Editing an antibody against a bacterial cytoplasmic protein

The starting design is an antibody Fv whose heavy chain rests against the helices of a bacterial cytoplasmic protein, while its light chain reaches the adjoining loops.

Target: MEALFDPRDLLELAAARMPFGKYRGWLLIDLPEPYVVWFARQGFPEGKLGRMLQALYEIKANGLEALFDPLREPFRPHEKRR

Starting design: VH: EVQLVQSGAEVKKPGESLKISCQAFGYDFKRSIMEWIRQMPGQGLEWIGLIWVAKSETNYNENFKGQATLSADKSSSTAYLQWSSLKASDTAMYFCARRGPSGGLEGGFKYWGQGTMVTVSS VL: DVVMTQTPLSLPVTPGEPASISCTSGQSLVNFFGMTLLHWYLQKPGQSPKLLIYKASNRASGVPDRFSGSGSGTDFTLKISRVEAEDVGVYFCSQNLEPPETFGQGTKLEIK

Structure prediction before any mutation:
């Protein structure tokens, strides 16, 4: 548990943005859940982005999204999309 | 060991509905994604859709929206496929499948149920 | 939808001889991470499909060395170096780059 959710890693994840693809520039934590599921089905890449996307998937799968609430920058949250 | 056990074969008339089950064993079903694929007799495979069990989130093949409904019961580790208003062309073997446990992300379907034959005839 | 085309659809083979199955996609199957999202399955008579090759060239656990996958972009090949009687069945390629996931029509391998 401690190694998976180091507070510094969580803070970095909450600020990270998608660097390419359909949702380039979006916060990772705001990516539509169907899109996160689609990456999970393809496999996560090696490297920092892949580890962050995998962590995002695991946090969502465990119902721990509230961990992000105090870490969000002040801006409008995205609504879920299909 | 990971195992997916599906409900038994069904014979239906056109216009009837279908509900088949897939019970999961040997892994954390509640945190997983279950997918459904069908195979018409003597033909290829069609992806129906998926459910992300933890979130009750579904994604369907556009061809089956309005017909197929996916659900899951976390307490019994069972996924369900429902199909409304069956047609003779819905006669097929229906499979539940998953890609692998979290971290076993090979990309393909590693685990399959044994299949449920559904025959729709008048 | 991404169209997956297999050739041949029927493949009679003498035991001990090689076999080759082609799969062509309507678009590149390489995602933004450089992963090739092409998979091969064998469905033996009366059984569920079994994963043989994932991501174009990786053998799934328990799959014999005589099976190999190759190809890139849109053109892929499954090879069996020496066909055995237990290899009889229908072979499918699939892609999961773009929803919906799609499959080739299948190649029925038979012993002649």
């Amino acid at each position: 548990m401690e190694a998976l959710f180091d507070p510094r890693d969580l803070l970095e994840l909450a600020a990270a943005r998608m660097p390419f693809g359909k949702y380039r520039g979006w916060l990772l934590i705001d990516l539509p859940e169907p899109y996160v599921v689609w990456f999970a089905r393809q496999g996560f890449p090696e490297g920092k982005l892949g580890r962050m996307l995998q962590a995002l998937y695991e946090i969502k799968a465990n119902g721990l999204e509230a961990l992000f609430d105090p870490l969000r920058e002040p801006f409008r949250p995205h609504e879920k999309r299909r | 060991e990971v195992q997916l056990v599906q409900s038994g074969a069904e014979v239906k008339k056109p216009g009837e509905s279908l509900k088949i089950s897939c019970q999961a064993f040997g892994y954390d079903f509640k945190r997983s994604i279950m997918e459904w694929i069908r195979q018409m007799p003597g033909q290829g495979l069609e992806w129906i859709g998926l459910i992300w069990v933890a979130k009750s989130e579904t994604n369907y093949n556009e061809n089956f929206k309005g017909q197929a409904t996916l659900s899951a019961d976390k307490s019994s580790s069972t996924a369900y496929l429902q199909w409304s208003s069956l047609k003779a062309s819905d006669t097929a073997m229906y499979f539940c499948a998953r890609r692998g446990p979290s971290g076993g992300l090979e990309g393909g379907f590693k685990y399959w149920g044994q299949g449920t034959m559904v025959t729709v005839s008048s | 939808d991404v169209v997956m085309t297999q050739t041949p659809l029927s493949l009679p083979v003498t035991p001990g001889e090689p076999a080759s199955i082609s799969c062509t996609s309507g678009q590149s199957l390489v995602n933004f991470f450089g992963m090739t999202l092409l998979h091969w399955y064998l469905q033996k008579p009366g059984q569920s499909p079994k994963l043989l090759i994932y991501k174009a060239s990786n053998r799934a656990s328990g799959v014999p060395d005589r099976f190999s996958g190759s190809g890139s972009g849109t053109d892929f090949t499954l090879k069996i170096s020496r066909v055995e009687a237990e290899d009889v069945g229908v072979y499918f390629c699939s892609q999961n780059l773009e929803p919906p996931e799609t499959f080739g029509q299948g190649t029925k391998l038979e012993i002649k």

Numbering runs sequentially along each chain. All structures and binding changes here are computed predictions, not measurements.

Heavy-chain Trp52 lies against target Glu33, Val37, Tyr57, Lys60 and Ala61. Heavy-chain Glu35 and light-chain Glu101 form salt bridges with target Arg41, and light-chain hydrogen bonds surround target Gln42. Each mutant is compared with the template, the best design so far.

1. Problem: Heavy-chain arginine 31 to histidine alters a residue hydrogen-bonded to target Tyr57 and Asn62. Light-chain asparagine 96 to histidine alters one bonded to target Arg41 and Gln42. Is the target predicted to be held more firmly? Solution: No, far less firmly, and no reliable pose emerges. Histidine's ring may suit neither polar site, but the edits cannot be separated.

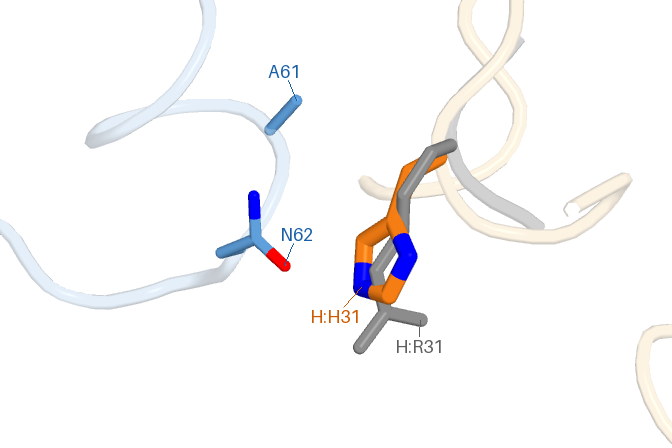
Heavy-chain arginine 31 to histidine near target Ala61 and Asn62, with the old side chain gray, the new orange and the target blue. These views use one predicted model apiece and draw its polar contacts as dashes; the description keeps to bonds found in a majority of the models.

2. Problem: The heavy-chain edits are isoleucine 33 to valine (against target Val37 and Tyr57), arginine 99 to lysine (against target Arg41) and glycine 107 to aspartate (grazing target Arg41 and Gln42). Light-chain leucine 37 to methionine changes a contact with target Gln42. Do they favour predicted binding? Solution: They strongly disfavour it. The placement is too uncertain to reveal why.

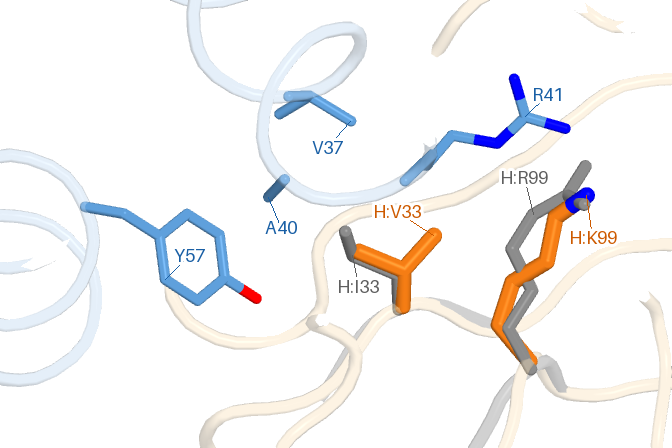
Heavy-chain isoleucine 33 to valine and arginine 99 to lysine, with target Val37, Ala40, Arg41 and Tyr57.

3. Problem: Heavy-chain leucine 50 to isoleucine and arginine 99 to phenylalanine both change neighbours of target Arg41; the leucine also touches target Val37. Is the modelled complex strengthened or weakened? Solution: Neither, so the template stays. Both new residues meet Arg41, but position 50 loses Val37. Relief of charge repulsion may offset the lost packing.

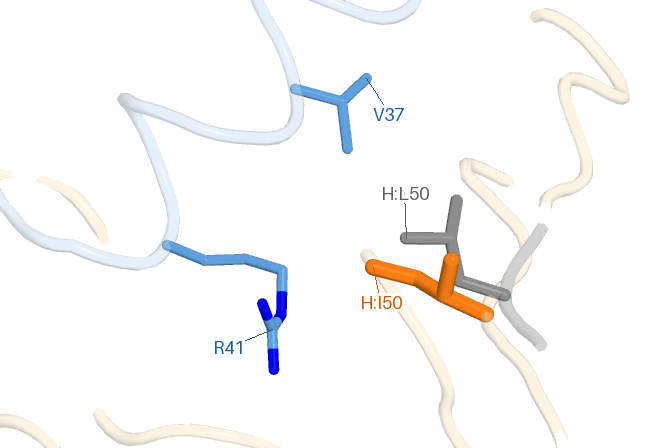
Heavy-chain leucine 50 to isoleucine beside target Val37 and Arg41.

4. Problem: Heavy-chain arginine 31 to leucine and leucine 105 to phenylalanine (grazing target Gly43 and Phe44) accompany light-chain lysine 55 to glycine (bonded to target Gln42's backbone) and proline 99 to arginine (against target Trp38). Is predicted affinity gained or lost? Solution: Much is lost, and the pose is unresolved. Removing the hydrogen-bonding arginine and lysine side chains may contribute.

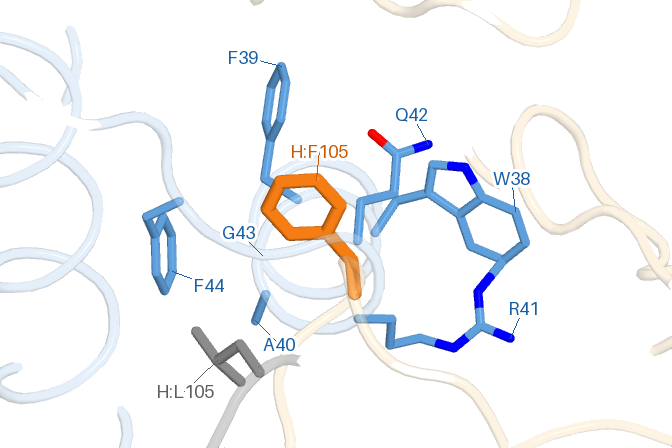
Heavy-chain leucine 105 to phenylalanine, overlaid on the earlier pose near target Trp38 through Phe44.

5. Problem: Heavy-chain serine 102 to tyrosine changes a residue with no steady contact. The light-chain edits are phenylalanine 32 to histidine (against target Phe20 and Gly21), leucine 37 to isoleucine (against target Gln42) and proline 99 to lysine (against target Trp38). Does the mutant retain, exceed or fall short of the template's predicted binding? Solution: It falls far short, without a dependable pose to explain the loss.

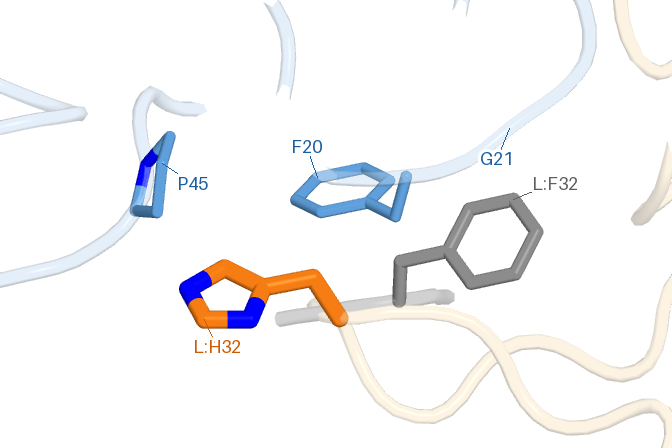
Light-chain phenylalanine 32 to histidine near target Phe20, Gly21 and Pro45.

6. Problem: Heavy-chain glutamate 57 to tyrosine replaces an acid close to target Glu33. Light-chain phenylalanine 32 to glutamate replaces the ring against target Phe20 and Gly21. Is this a stronger predicted binder? Solution: Yes, and it becomes the template. The tyrosine packs against target Pro34 and Val37, while the glutamate hydrogen-bonds to target Tyr35 and the Lys22 backbone. Less repulsion, added packing and new bonds could all help.

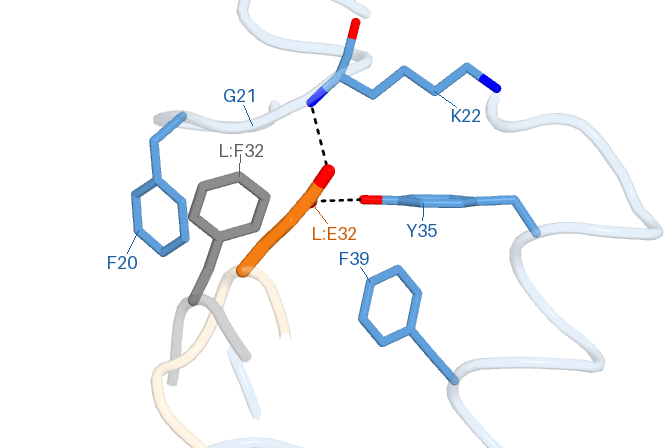
Light-chain phenylalanine 32 to glutamate near target Phe20, Gly21, Lys22 and Tyr35.

7. Problem: Heavy-chain glycine 107 to aspartate, by target Arg41 and Gln42, joins light-chain asparagine 31 to tryptophan, lysine 55 to tyrosine and proline 99 to valine. The asparagine and lysine bond to Gln42; the proline now lacks steady contact. Does the model predict a firmer hold? Solution: No, a far looser one, with no trustworthy pose. Bulky rings may disrupt the bonding around Gln42.

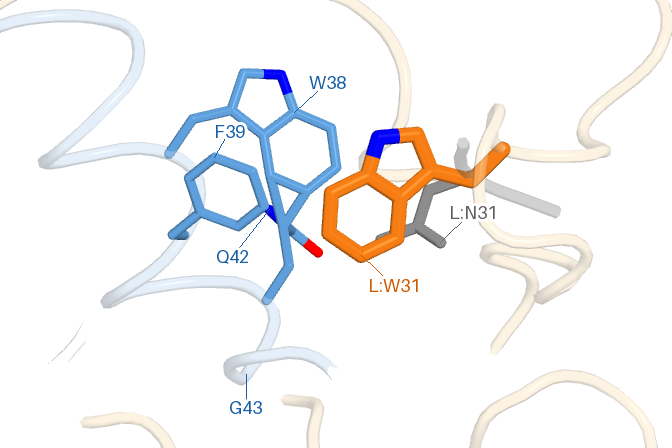
Light-chain asparagine 31 to tryptophan near target Trp38, Phe39, Gln42 and Gly43.

8. Problem: Heavy-chain serine 102 to valine changes a residue now bonded to target Glu58. The light-chain edits are glutamate 32 to glutamine (bonded to target Lys22 and Tyr35), phenylalanine 33 to tryptophan (among target Met18, Phe20, Phe39, Pro45 and Leu53) and leucine 97 to serine (backbone bonded to target Gln42). Is predicted binding favoured? Solution: It seems unchanged, and the template stays. The valine meets target Phe44 and Tyr57, the glutamine loses Lys22, and the tryptophan trades Phe39 for target Leu49. The serine keeps the backbone bond. Gains and losses may cancel.

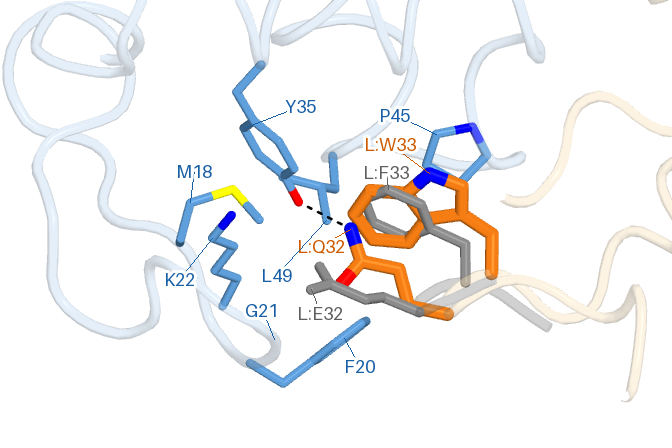
Light-chain phenylalanine 33 to tryptophan and glutamate 32 to glutamine, near target Met18, Phe20, Tyr35 and Pro45.

9. Problem: Heavy-chain serine 102 to proline removes the hydroxyl facing target Glu58. Light-chain methionine 35 to glutamine changes a contact with target Gly43 and Phe44. Do they strengthen or weaken the computed complex? Solution: They do neither and are not kept. The proline only brushes target Phe44 and Gln54, and the glutamine bonds to Gly43's backbone, perhaps trading one hydrogen bond for another.

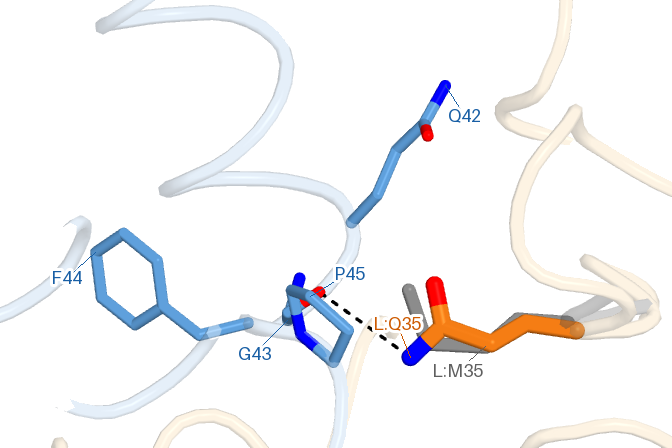
Light-chain methionine 35 to glutamine beside target Gln42 through Pro45.

10. Problem: Heavy-chain arginine 31 to lysine (now salt-bridged to target Glu58) and leucine 50 to isoleucine (against target Val37 and Arg41) join light-chain asparagine 31 to aspartate (bonded to target Gln42) and phenylalanine 33 to tyrosine (in the patch around target Phe20). Does expected affinity rise or fall? Solution: It falls sharply. Each edit looks conservative, yet together they leave no credible pose and no clear culprit.

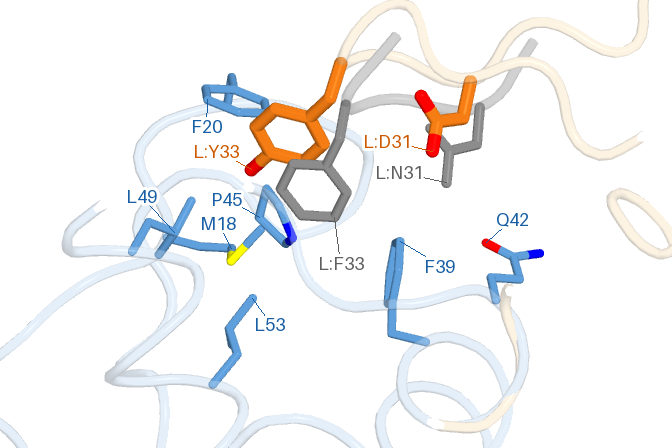
Light-chain phenylalanine 33 to tyrosine and asparagine 31 to aspartate, overlaid on the earlier pose near target Phe20, Phe39 and Gln42.

11. Problem: The heavy-chain edits are glutamate 35 to tyrosine (paired with target Arg41), serine 102 to asparagine (bonded to target Glu58) and glycine 103 to serine (brushing target Phe44 and Gln54). Light-chain phenylalanine 33 to tyrosine, by target Phe20, recurs. Determine how predicted binding compares with the template's. Solution: It falls far short, and the model finds no settled pose. Losing a salt bridge to Arg41 is one plausible cause.

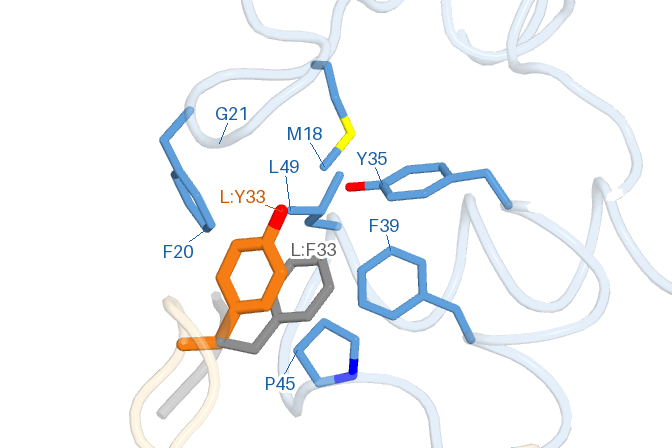
Light-chain phenylalanine 33 to tyrosine, overlaid on the earlier pose near target Met18, Phe20, Phe39 and Pro45.

12. Problem: Heavy-chain tyrosine 57 to arginine replaces the ring on target Pro34 and Val37, alongside light-chain phenylalanine 33 to tryptophan by target Phe20. Is the mutant predicted to bind more strongly? Solution: No, more weakly. The arginine forms a salt bridge with target Glu33 but loses the packing, and light-chain Lys55 releases target Gln42. The tryptophan sits as in mutant 8, so suspicion leans toward the arginine.

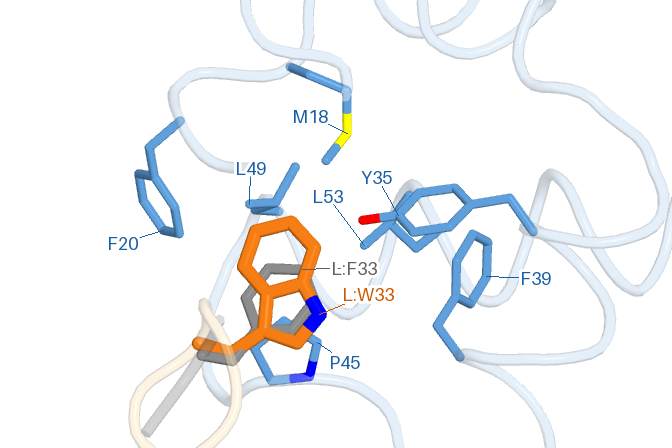
Light-chain phenylalanine 33 to tryptophan among target Met18, Phe20, Phe39, Pro45, Leu49 and Leu53.

13. Problem: Heavy-chain isoleucine 33 to valine and glycine 103 to glutamine change faint contacts near target Arg41 and Gln54, respectively. They join light-chain phenylalanine 33 to tyrosine (by target Phe20) and leucine 37 to phenylalanine (against target Gln42). Is the modelled grip firmer? Solution: No, much less firm. The valine gains Arg41 and the phenylalanine target Trp38, but the tyrosine loses target Met18, Phe39 and Leu53, and light-chain Asn31 and Glu32 each lose a hydrogen bond. A hydroxyl may fit this greasy patch poorly.

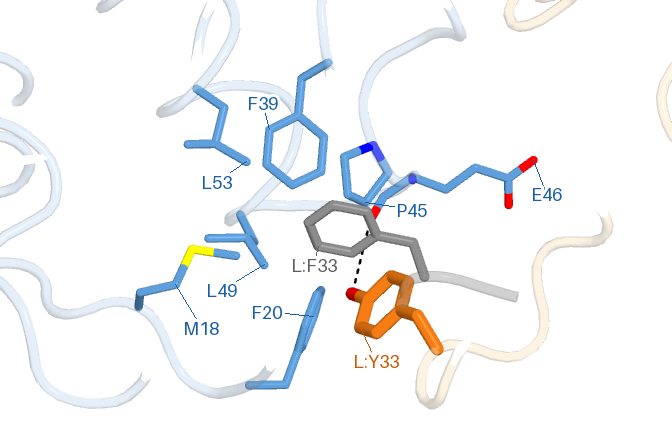
Light-chain phenylalanine 33 to tyrosine among target Met18, Phe20, Phe39, Pro45 and Leu53.

14. Problem: Heavy-chain glycine 100 to proline (no steady contact) and serine 102 to proline (bonded to target Glu58) join light-chain methionine 35 to glutamine (against target Gly43 and Phe44) and leucine 37 to glutamine (against target Gln42). Do they favour or disfavour computed binding? Solution: They favour it, giving a new template. The glutamines bond to the backbone of those target residues, and heavy-chain Pro102 packs against target Ala40, Phe44 and Tyr57. Since mutant 9 gains nothing, the edits at 100 or 37 appear necessary here. Heavy-chain Pro100 still lacks steady contact but may stiffen its loop.

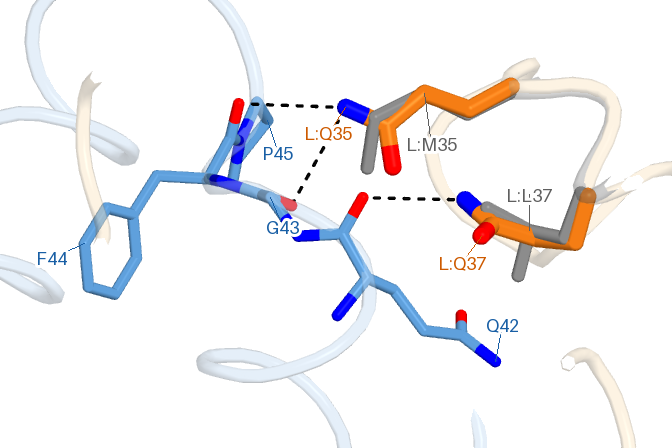
Light-chain methionine 35 to glutamine and leucine 37 to glutamine beside target Gln42 through Pro45.

15. Problem: Heavy-chain lysine 55 to tryptophan replaces the partner of target Glu33 and Glu65, and heavy-chain tyrosine 57 to methionine replaces the ring on target Pro34 and Val37. Is the predicted complex strengthened or weakened? Solution: It is greatly weakened, and its pose is uncertain. Tryptophan cannot form the lysine's salt bridges, which probably contributes.

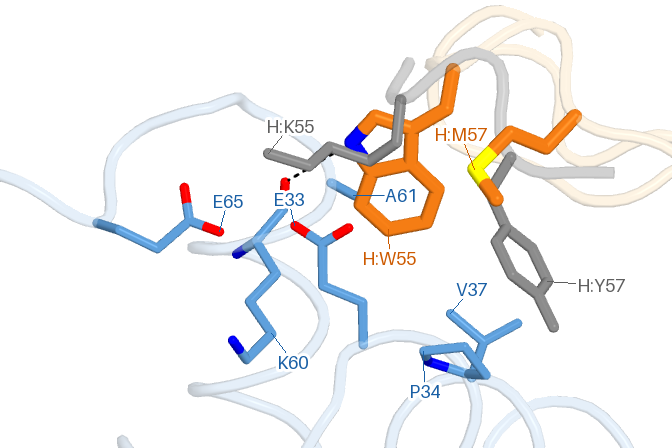
Heavy-chain lysine 55 to tryptophan and tyrosine 57 to methionine near target Glu33, Pro34, Val37 and Glu65.

16. Problem: The edits, all heavy-chain, are lysine 30 to arginine (no steady contact), serine 32 to threonine (grazing target Tyr57), leucine 50 to isoleucine (against target Val37 and Arg41) and alanine 54 to serine (against target Ala61). Does the mutant gain or lose predicted affinity? Solution: It loses affinity. The serine bonds to Ala61's backbone and the arginine brushes Ala61, but the threonine has no steady contact and the isoleucine again loses Val37, possibly outweighing those gains.

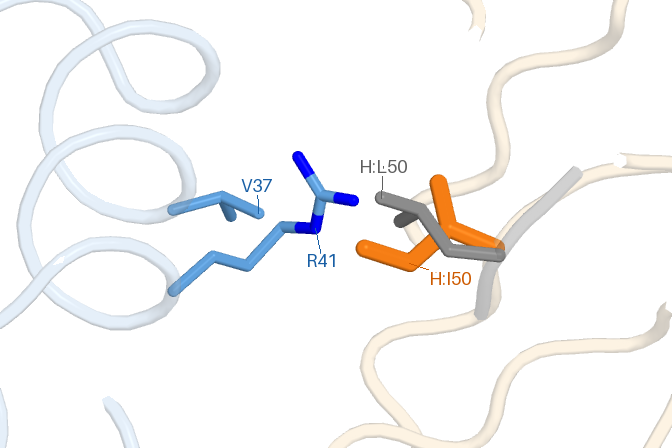
Heavy-chain leucine 50 to isoleucine with target Val37 and Arg41.

The best design is mutant 14, which also carries the edits of mutant 6. Its predicted binding is far better than the starting design's, and its interface is confidently modelled.

Final design: VH: EVQLVQSGAEVKKPGESLKISCQAFGYDFKRSIMEWIRQMPGQGLEWIGLIWVAKSYTNYNENFKGQATLSADKSSSTAYLQWSSLKASDTAMYFCARRPPPGGLEGGFKYWGQGTMVTVSS VL: DVVMTQTPLSLPVTPGEPASISCTSGQSLVNEFGQTQLHWYLQKPGQSPKLLIYKASNRASGVPDRFSGSGSGTDFTLKISRVEAEDVGVYFCSQNLEPPETFGQGTKLEIK

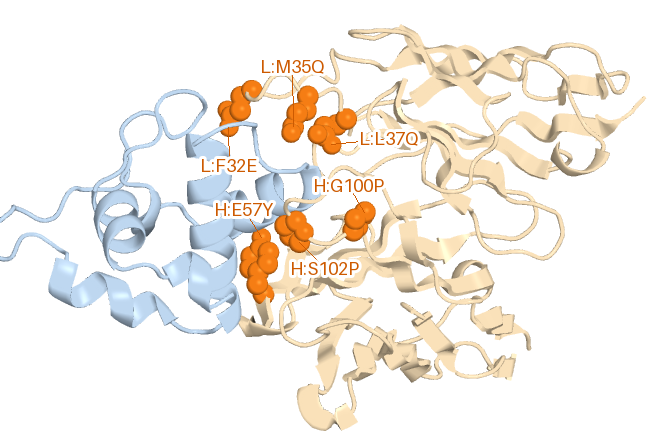
The final complex, with the target pale blue, the binder pale orange and side chains that differ from the start as orange spheres.

The predictions favour acids at heavy-chain 35 and light-chain 101 for target Arg41, and a positive heavy-chain Lys55 for target Glu33 and Glu65. The target's helices suit packing by heavy-chain Leu50, Trp52, Tyr57 and Pro102, with heavy-chain Arg31 bonding nearby. Its Gln42 to Phe44 stretch suits hydrogen-bonding side chains: light-chain Asn31, Gln35, Gln37, Lys55 and Asn96. Light-chain 32 suits a hydrogen-bond acceptor facing target Tyr35, and light-chain 33 a hydrophobic ring. The predictions discourage charge at heavy-chain 57, tyrosine at light-chain 33, new bulky rings around target Gln42 and loss of the salt bridges to target Arg41, Glu33 and Glu65, although each preference is inferred from edits made in groups.